# Substitutions in a nanobody against a bacterial DUF427 protein

The target is a bacterial DUF427 domain-containing protein.

Target sequence: MSKPRLQPGPDHPITITPTGGRVTVTAGGTVVADTANALTLQEASYPPVQYIPLADVDRSLLTRSDKQTYCPYKGDAGYYSLPGAADAVWEYTDPYDAVAGIRGHVAFYPDKVELRIADRTAAG

Starting nanobody, numbered sequentially rather than by an antibody scheme: EVQLVESGGGLVQPGRSLTLSCAASGFTVSDYFMGWYRQAPGKQRELVAAIHRGYIEYADSVKGRFTISRDNAKNSIYLQMNSLRPEDTALYYCAALDHYLPDEYWGQGTQVTVSS

Predicted starting complex, target first:
């Protein structure tokens, strides 16, 4: 079974840029991640998504999941659970070239965590 | 809550036509990669046809006989199946791939049986 593969373009743009500020993720009052190195993925007309270096996540809170999904633009996603929040974290471990920058980063479902982005302290 | 409901399957003779429908709720079909998949007994599930924005793809085995379409007002996709053959017999699934907050959504399937 072949999986469909699509390239970003004018109809479906994807950009990845440094967020430029401090990003904090909490779940149930516990800090899950706190990083200055997040990336902002902007895709089509969707709200932006923060991709956080896995190295900046408290891995003691992560439990690997058997869940997998597929995105035609990004590739296969694997998952982690947080305490009290099943499959709350996704990772494209081998992203397609068009989104290669998110390799080694994770993202969080907005209904399962509290994510805050501090104001930037320097203009790009 | 995301839901996909297929309909239109049935038993038909070779050479006849069927139209499958998939009604979606909980999301907008024009925003997602939408596809028809099928699984025949003893075989793996395979992509039959897909539609996303200006992109349309068909499996080689159905090209020229099947047509996928999208009706944004009804939030639905369709599969027009012409010149049906016994090898088209399968359970047909509607699927949506969420590329933003990644997930996969699948309907329960509608059976198509092509037999004399």
């Amino acid at each position: 079974m072949s999986k469909p593969r699509l390239q970003p373009g004018p109809d479906h743009p994807i950009t990845i840029t440094p967020t430029g500020g401090r990003v904090t993720v909490t779940a149930g009052g516990t800090v899950v991640a706190d990083t200055a190195n997040a990336l902002t993925l902007q895709e089509a007309s969707y709200p932006p998504v923060q991709y956080i270096p896995l190295a900046d996540v408290d891995r003691s809170l992560l439990t690997r999941s058997d869940k997998q999904t597929y995105c035609p633009y990004k590739g296969d996603a694997g998952y982690y659970s947080l305490p009290g929040a099943a499959d709350a974290v996704w990772e494209y471990t081998d992203p397609y070239d068009a989104v290669a920058g998110i390799r080694g980063h994770v993202a969080f479902y907005p209904d399962k965590v509290e994510l805050r982005i501090a104001d930037r302290t320097a203009a790009g | 809550e995301v839901q996909l409901v297929e309909s239109g399957g049935g038993l038909v003779q070779p050479g006849r036509s069927l139209t499958l429908s998939c009604a979606a709720s909980g999301f907008t079909v024009s925003d997602y990669f939408m596809g028809w998949y099928r699984q025949a007994p003893g075989k793996q599930r395979e992509l039959v046809a897909a539609i996303h924005r200006g992109y349309i793809e068909y499996a080689d085995s159905v090209k020229g006989r099947f047509t996928i379409s999208r009706d944004n007002a009804k939030n639905s996709i369709y599969l027009q199946m012409n010149s049906l053959r016994p090898e088209d017999t399968a359970l047909y699934y509607c699927a949506a791939l969420d590329h933003y907050l990644p997930d996969e959504y699948w309907g329960q399937g509608t059976q198509v049986t092509v037999s004399s």

All structures and outcomes here are computed predictions, and none has been tested by experiment.

1. Problem: Leu97, in the binder's CDR3 loop, rests against the target's Pro72. What happens when L97F puts an aromatic ring there? Solution: The mutant ranks worse than its parent, the starting design, which is kept. Phe97 finds no steady contact with the target, and the binder's Phe33 loses touch with the target's Leu6. Although the binder's Tyr55 and Glu57 now reach the target's Pro4, the larger, stiffer side chain probably fits poorly beside Pro72.

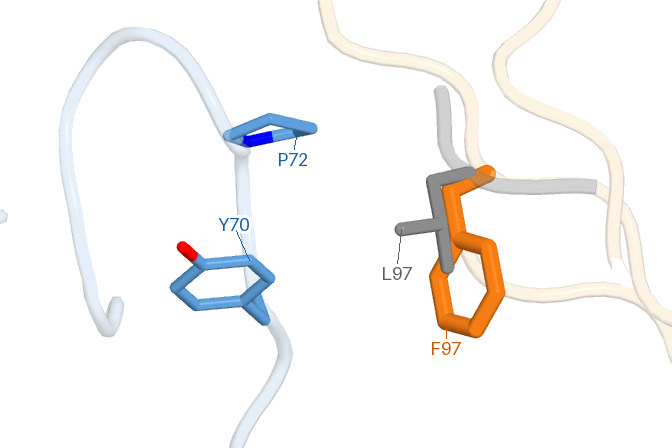
L97F near the target's Tyr70 and Pro72, with the old side chain in gray, the new one in orange and target residues in blue. Dashes in these pictures mark polar contacts in a single prediction; the text goes by what most predictions agree on, which may be fewer bonds.

2. Problem: Phe33 in the binder's CDR1 touches the target's Pro4, Leu6 and Pro72. How does the smaller side chain of F33V fare? Solution: It is predicted to bind better, and this mutant becomes the parent. Val33 keeps Leu6 and Pro72 but gives up Pro4. The binder's Asp31 gains a hydrogen bond to the target's Tyr46, and the backbone of framework residue Leu47 gains one to the target's Ser2. Less bulk may let the surrounding surfaces settle together.

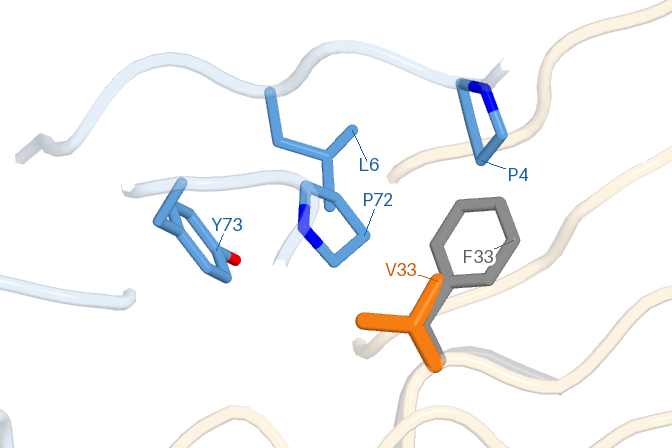
F33V with the target's Pro4, Leu6, Pro72 and Tyr73.

3. Problem: His99 in CDR3 lies among the target's His12, Glu43, Tyr46 and Tyr73, hydrogen bonding to Glu43 and, through its backbone, to Lys74. What does H99T do? Solution: The mutant ranks better, so the parent is now F33V+H99T. Thr99 keeps the Lys74 bond and the Tyr73 contact, touches the target's Cys71 and hydrogen bonds to Tyr46. Further along the loop, the Pro102 backbone gains a bond to the target's Thr69 and Asp103 gains one to its Tyr109, although the bonds that came with F33V are lost. A small polar residue seems to suit this site and may help seat the loop.

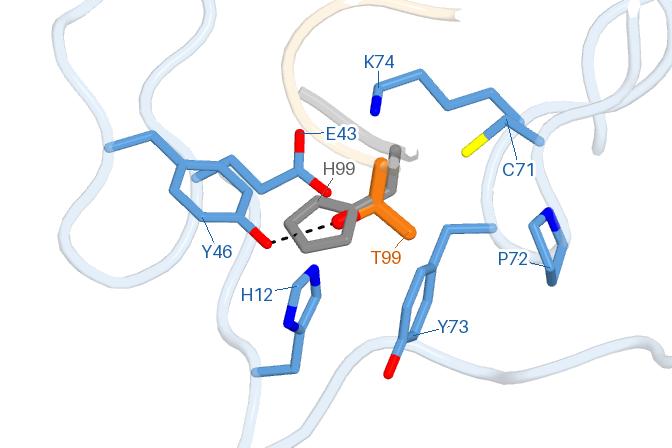
H99T among the target's His12, Glu43, Tyr46, Cys71, Tyr73 and Lys74.

4. Problem: Glu57 in the binder's CDR2 only grazes the target's Lys3, Pro4 and Arg5. What is the effect of E57Y? Solution: This mutant is expected to be a much weaker binder, and the parent stays. Tyr57 makes no lasting contact, the binder's Tyr37 loses the target's Pro4, and CDR3 loses hydrogen bonds to the target's Thr69 and Tyr109. The glutamate may be attracted to the positive Lys3 and Arg5, an effect that needs no close contact.

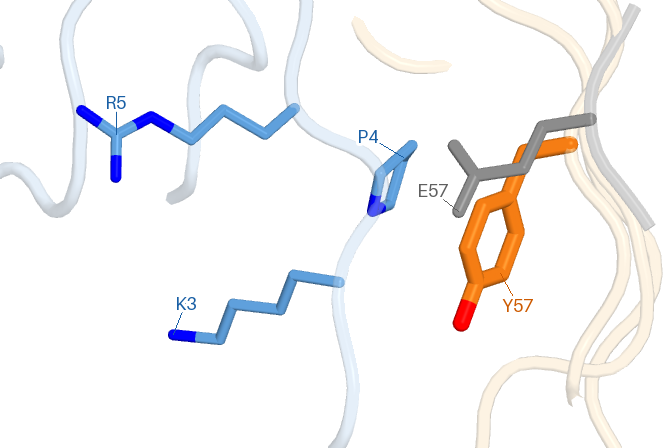
E57Y beside the target's Lys3, Pro4 and Arg5.

5. Problem: The parent's Val33 sits against the target's Leu6 and Pro72. What comes of adding one carbon with V33I? Solution: The mutant ranks far worse, so valine remains. Ile33 keeps both contacts and also reaches the target's Tyr73, but the binder's Tyr37 parts from the target's Pro4. Since phenylalanine also ranks below valine, space here is probably limited, though the contacts alone do not explain so large a drop.

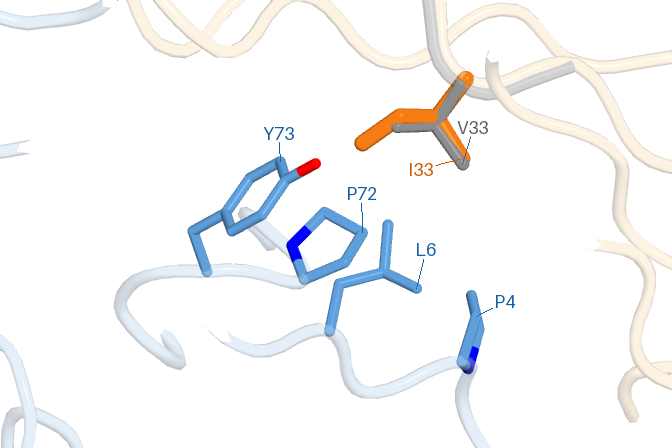
V33I with the target's Pro4, Leu6, Pro72 and Tyr73.

6. Problem: Glu104 in CDR3 touches the target's Thr69 and hydrogen bonds to the backbone of its Tyr70. How does the uncharged counterpart, E104Q, compare? Solution: It is predicted to bind worse and is dropped. Gln104 makes the same contacts, and the binder's Thr99 gains a bond to the target's Glu43. However, the binder's Pro102 and Asp103 lose their bonds to the target's Thr69 and Tyr109, so the negative charge may help position the loop.

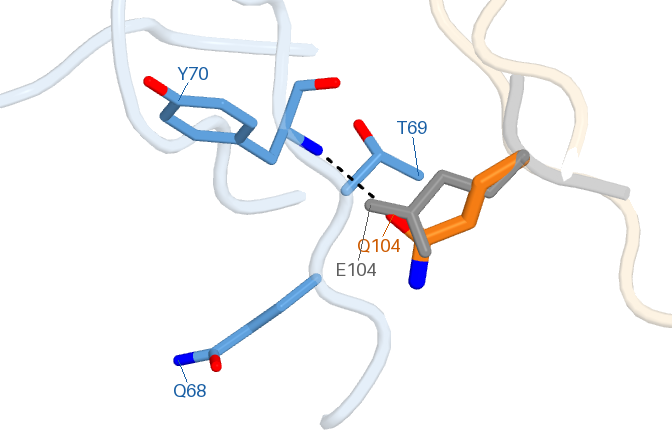
E104Q next to the target's Gln68, Thr69 and Tyr70.

7. Problem: Arg53 in CDR2 lies against the target's Asp11 and His12, hydrogen bonding to His12 and to the Asp11 backbone. Where does R53L rank? Solution: It ranks about level with the parent, which is kept. Leu53 touches only Asp11 and forms no hydrogen bonds. The arginine's bonds apparently add little, perhaps because water satisfies the same groups about as well.

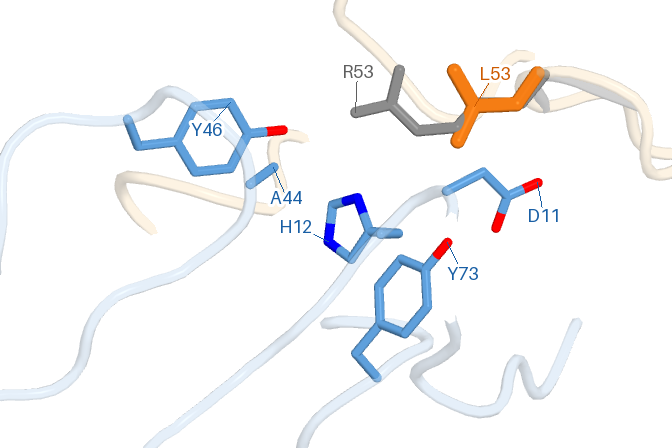
R53L near the target's Asp11 and His12.

8. Problem: Pro102 in CDR3 leans on the target's Trp90, and its backbone hydrogen bonds to the target's Thr69 and Tyr79. What follows from P102A? Solution: A weaker binder is expected, and proline stays. Ala102 keeps all these contacts, and both its backbone and that of neighbouring Leu101 add bonds to the target's Tyr109. The contacts therefore do not explain the result. Proline's ring may matter because it holds the loop in shape.

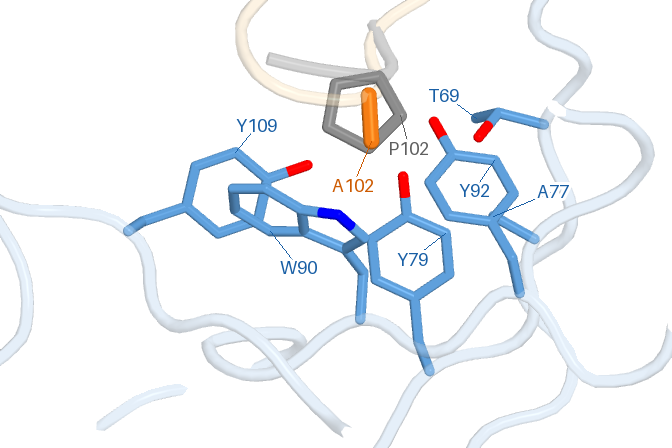
P102A among the target's Thr69, Tyr79, Trp90 and Tyr109.

9. Problem: Asp103 in CDR3 touches the target's Tyr109 and hydrogen bonds to it. How does the hydrophobic substitution D103M do? Solution: It ranks worse and is not carried forward. Met103 still lies against Tyr109, but without the hydrogen bond. The binder's Pro102 loses its bond to the target's Thr69, while Thr99 of the binder gains one to the target's Glu43. Nonpolar contact seems a poor replacement for a carboxylate paired with the tyrosine.

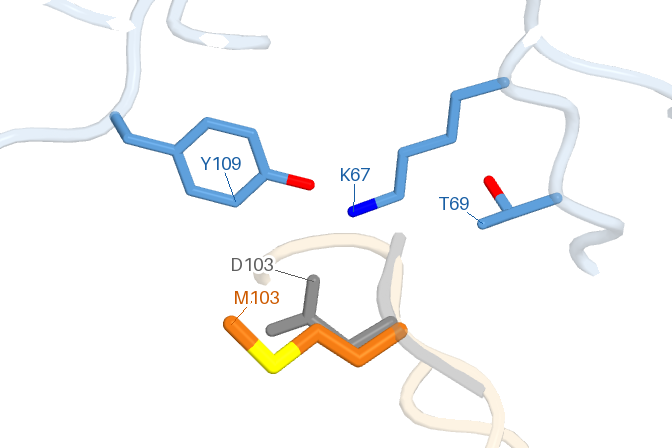
D103M with the target's Lys67, Thr69 and Tyr109.

10. Problem: Tyr55 in CDR2 rests on the target's Leu6. What does Y55E change? Solution: The mutant is predicted to bind worse, leaving the parent in place. Glu55 makes only glancing contact with Leu6. A shorter, charged side chain probably cannot cover this hydrophobic residue as the aromatic ring does.

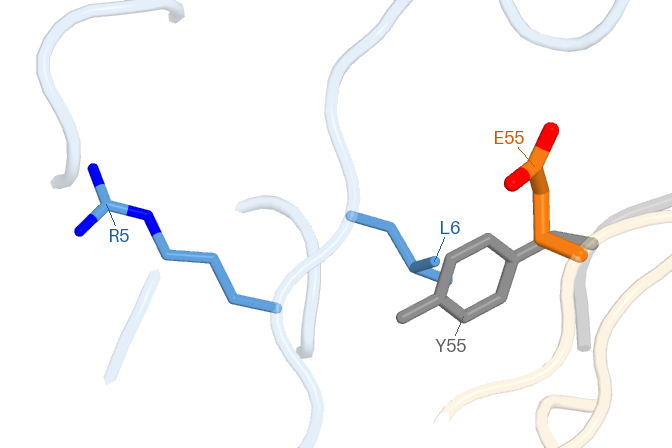
Y55E beside the target's Arg5 and Leu6.

11. Problem: The binder's Leu97 still contacts the target's Pro72. What if L97D makes it smaller and acidic? Solution: The result ranks far worse, and leucine is retained. Asp97 remains against Pro72, but the binder's Tyr37 shifts from the target's Pro4 to its Met1, which the binder's Arg45 also touches. The likely cost is stripping water from a charge next to a nonpolar ring that offers it no partner.

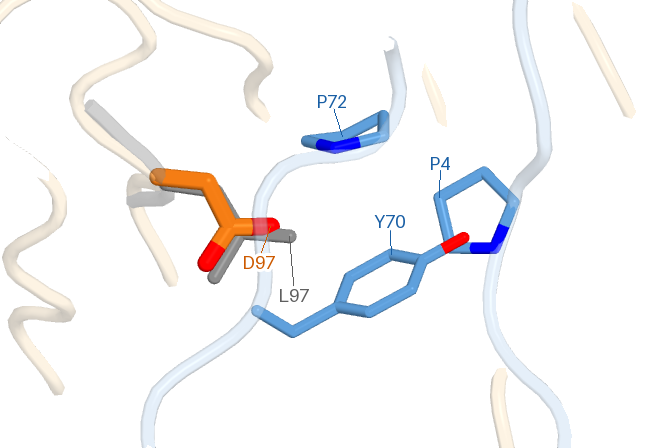
L97D near the target's Pro4, Tyr70 and Pro72.

12. Problem: The parent's Asp103 hydrogen bonds to the target's Tyr109. How does D103T, small and polar but neutral, compare? Solution: It is expected to be a weaker binder and is set aside. Thr103 hardly reaches Tyr109. The binder's Pro102 now touches that tyrosine but loses its bond to the target's Thr69, and the binder's Thr99 again bonds to the target's Glu43. Together with D103M, this suggests that aspartate's geometry or charge matters more than polarity alone.

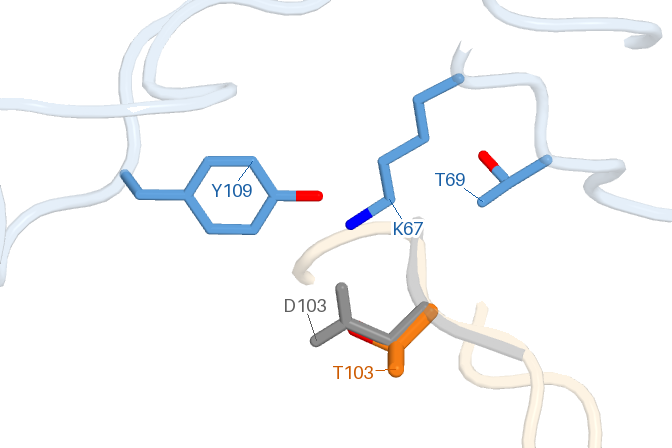
D103T with the target's Lys67, Thr69 and Tyr109.

13. Problem: Leu101 in CDR3 sits among the target's Trp90, Tyr109 and Pro110. What is predicted for L101D? Solution: The mutant is predicted to bind much worse, so the parent is unchanged. Asp101 keeps only Tyr109, and new contacts elsewhere, with the target's Tyr46 and Ala77, do not compensate. The rings around this position form a largely hydrophobic patch that probably needs a nonpolar partner.

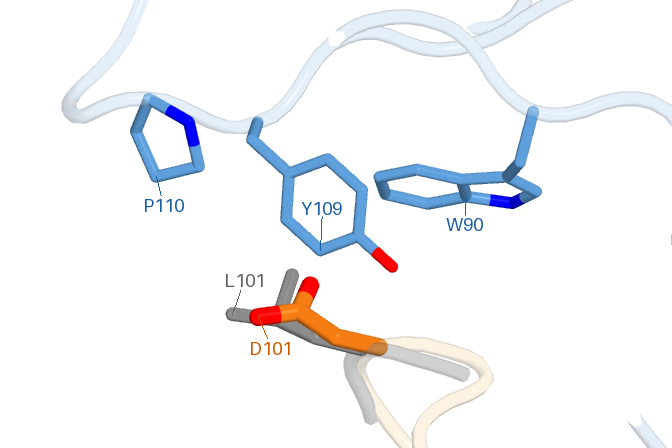
L101D against the target's Trp90, Tyr109 and Pro110.

14. Problem: The binder's Tyr55 touches only Leu6 on the target. What happens with the long, positive side chain of Y55R? Solution: The ranking is essentially unchanged, and tyrosine stays. Arg55 keeps the Leu6 contact, forms a salt bridge with the target's Asp11, and hydrogen bonds to its Tyr73 and Gln7 backbone. Meanwhile, CDR3 loses bonds to the target's Thr69 and Tyr109. The gains and losses may cancel, or covering Leu6, which glutamate scarcely does, may be what counts.

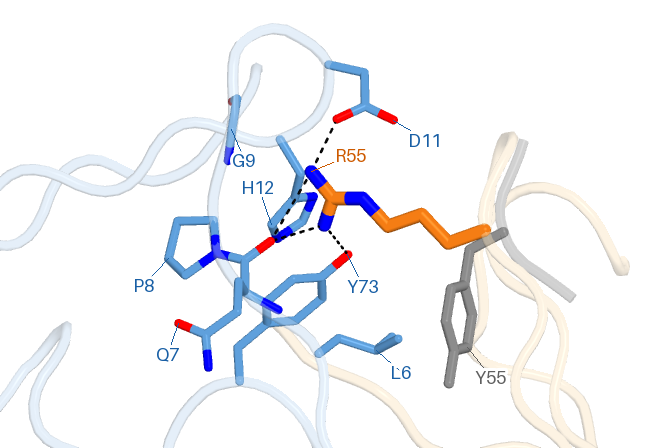
Y55R with the target's Leu6, Gln7, Asp11 and Tyr73.

15. Problem: The binder's Pro102 contacts the target's Trp90 and bonds through its backbone to the target's Thr69 and Tyr79. How does the bulkier P102L fare? Solution: It ranks far worse and is discarded. Leu102 touches the target's Thr69, Cys71, Trp90 and Tyr92, but both backbone bonds disappear. The binder's Asp103 also loses the target's Tyr109, although the Leu101 backbone next door gains a bond to it. Like alanine, leucine lacks proline's rigidity, and its bulk may additionally push the loop out of place.

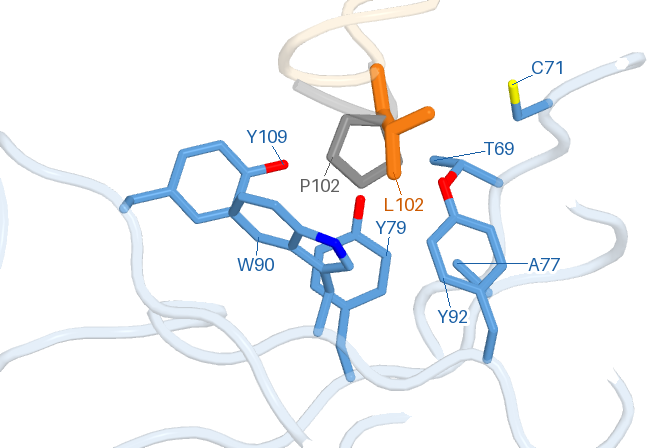
P102L among the target's Thr69, Cys71, Tyr79, Trp90, Tyr92 and Tyr109.

16. Problem: His52 in CDR2 touches the target's Leu6, His12 and Tyr73, and hydrogen bonds to Tyr73. What does H52F bring? Solution: The mutant is expected to be a stronger binder and becomes the parent. Phe52 keeps the same neighbours without the hydrogen bond. The binder's Arg53 lets go of the target's Asp11, and the binder's Pro102 gains contact with the target's Tyr109. A larger, nonpolar ring probably suits the surface between Leu6 and Tyr73 well enough to outweigh the lost bonds.

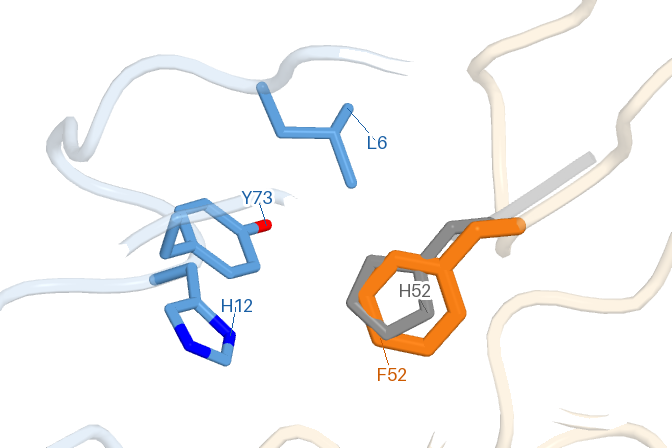
H52F with the target's Leu6, His12 and Tyr73.

The best design overall is F33V+H52F+H99T, which is predicted to bind far better than the starting nanobody.

Final sequence: EVQLVESGGGLVQPGRSLTLSCAASGFTVSDYVMGWYRQAPGKQRELVAAIFRGYIEYADSVKGRFTISRDNAKNSIYLQMNSLRPEDTALYYCAALDTYLPDEYWGQGTQVTVSS

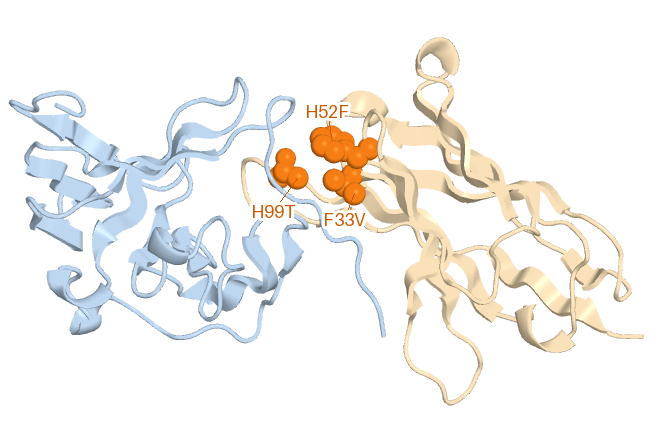
The final complex, with the target in pale blue, the binder in pale orange and the side chains of F33V+H52F+H99T as orange spheres.

The predictions favor a binder whose CDR3 carries much of the interface. On the nonpolar side, they favor leucine at 97 against the target's Pro72 and leucine at 101 against its Trp90, Tyr109 and Pro110. The binder's Tyr100, never varied here, covers the target's Tyr46, Pro47 and Val49. On the polar side, they favor a small threonine at 99 bonding to the target's Tyr46, aspartate at 103 for its Tyr109, and glutamate at 104 for its Tyr70 backbone. Proline is preferred at 102, where the loop's backbone meets the target's Thr69 and Tyr79.

Elsewhere on the binder, the predictions favor a compact valine at 33, a nonpolar aromatic ring at 52, a side chain at 55 that can cover the target's Leu6, and glutamate at 57 near the target's basic N-terminal stretch. Position 53 accepts either arginine or leucine. The changes to avoid are acidic residues at the hydrophobic contacts of 55, 97 and 101, extra bulk at 33, 97 and 102, loss of the proline, and removal of the acids at 57, 103 and 104.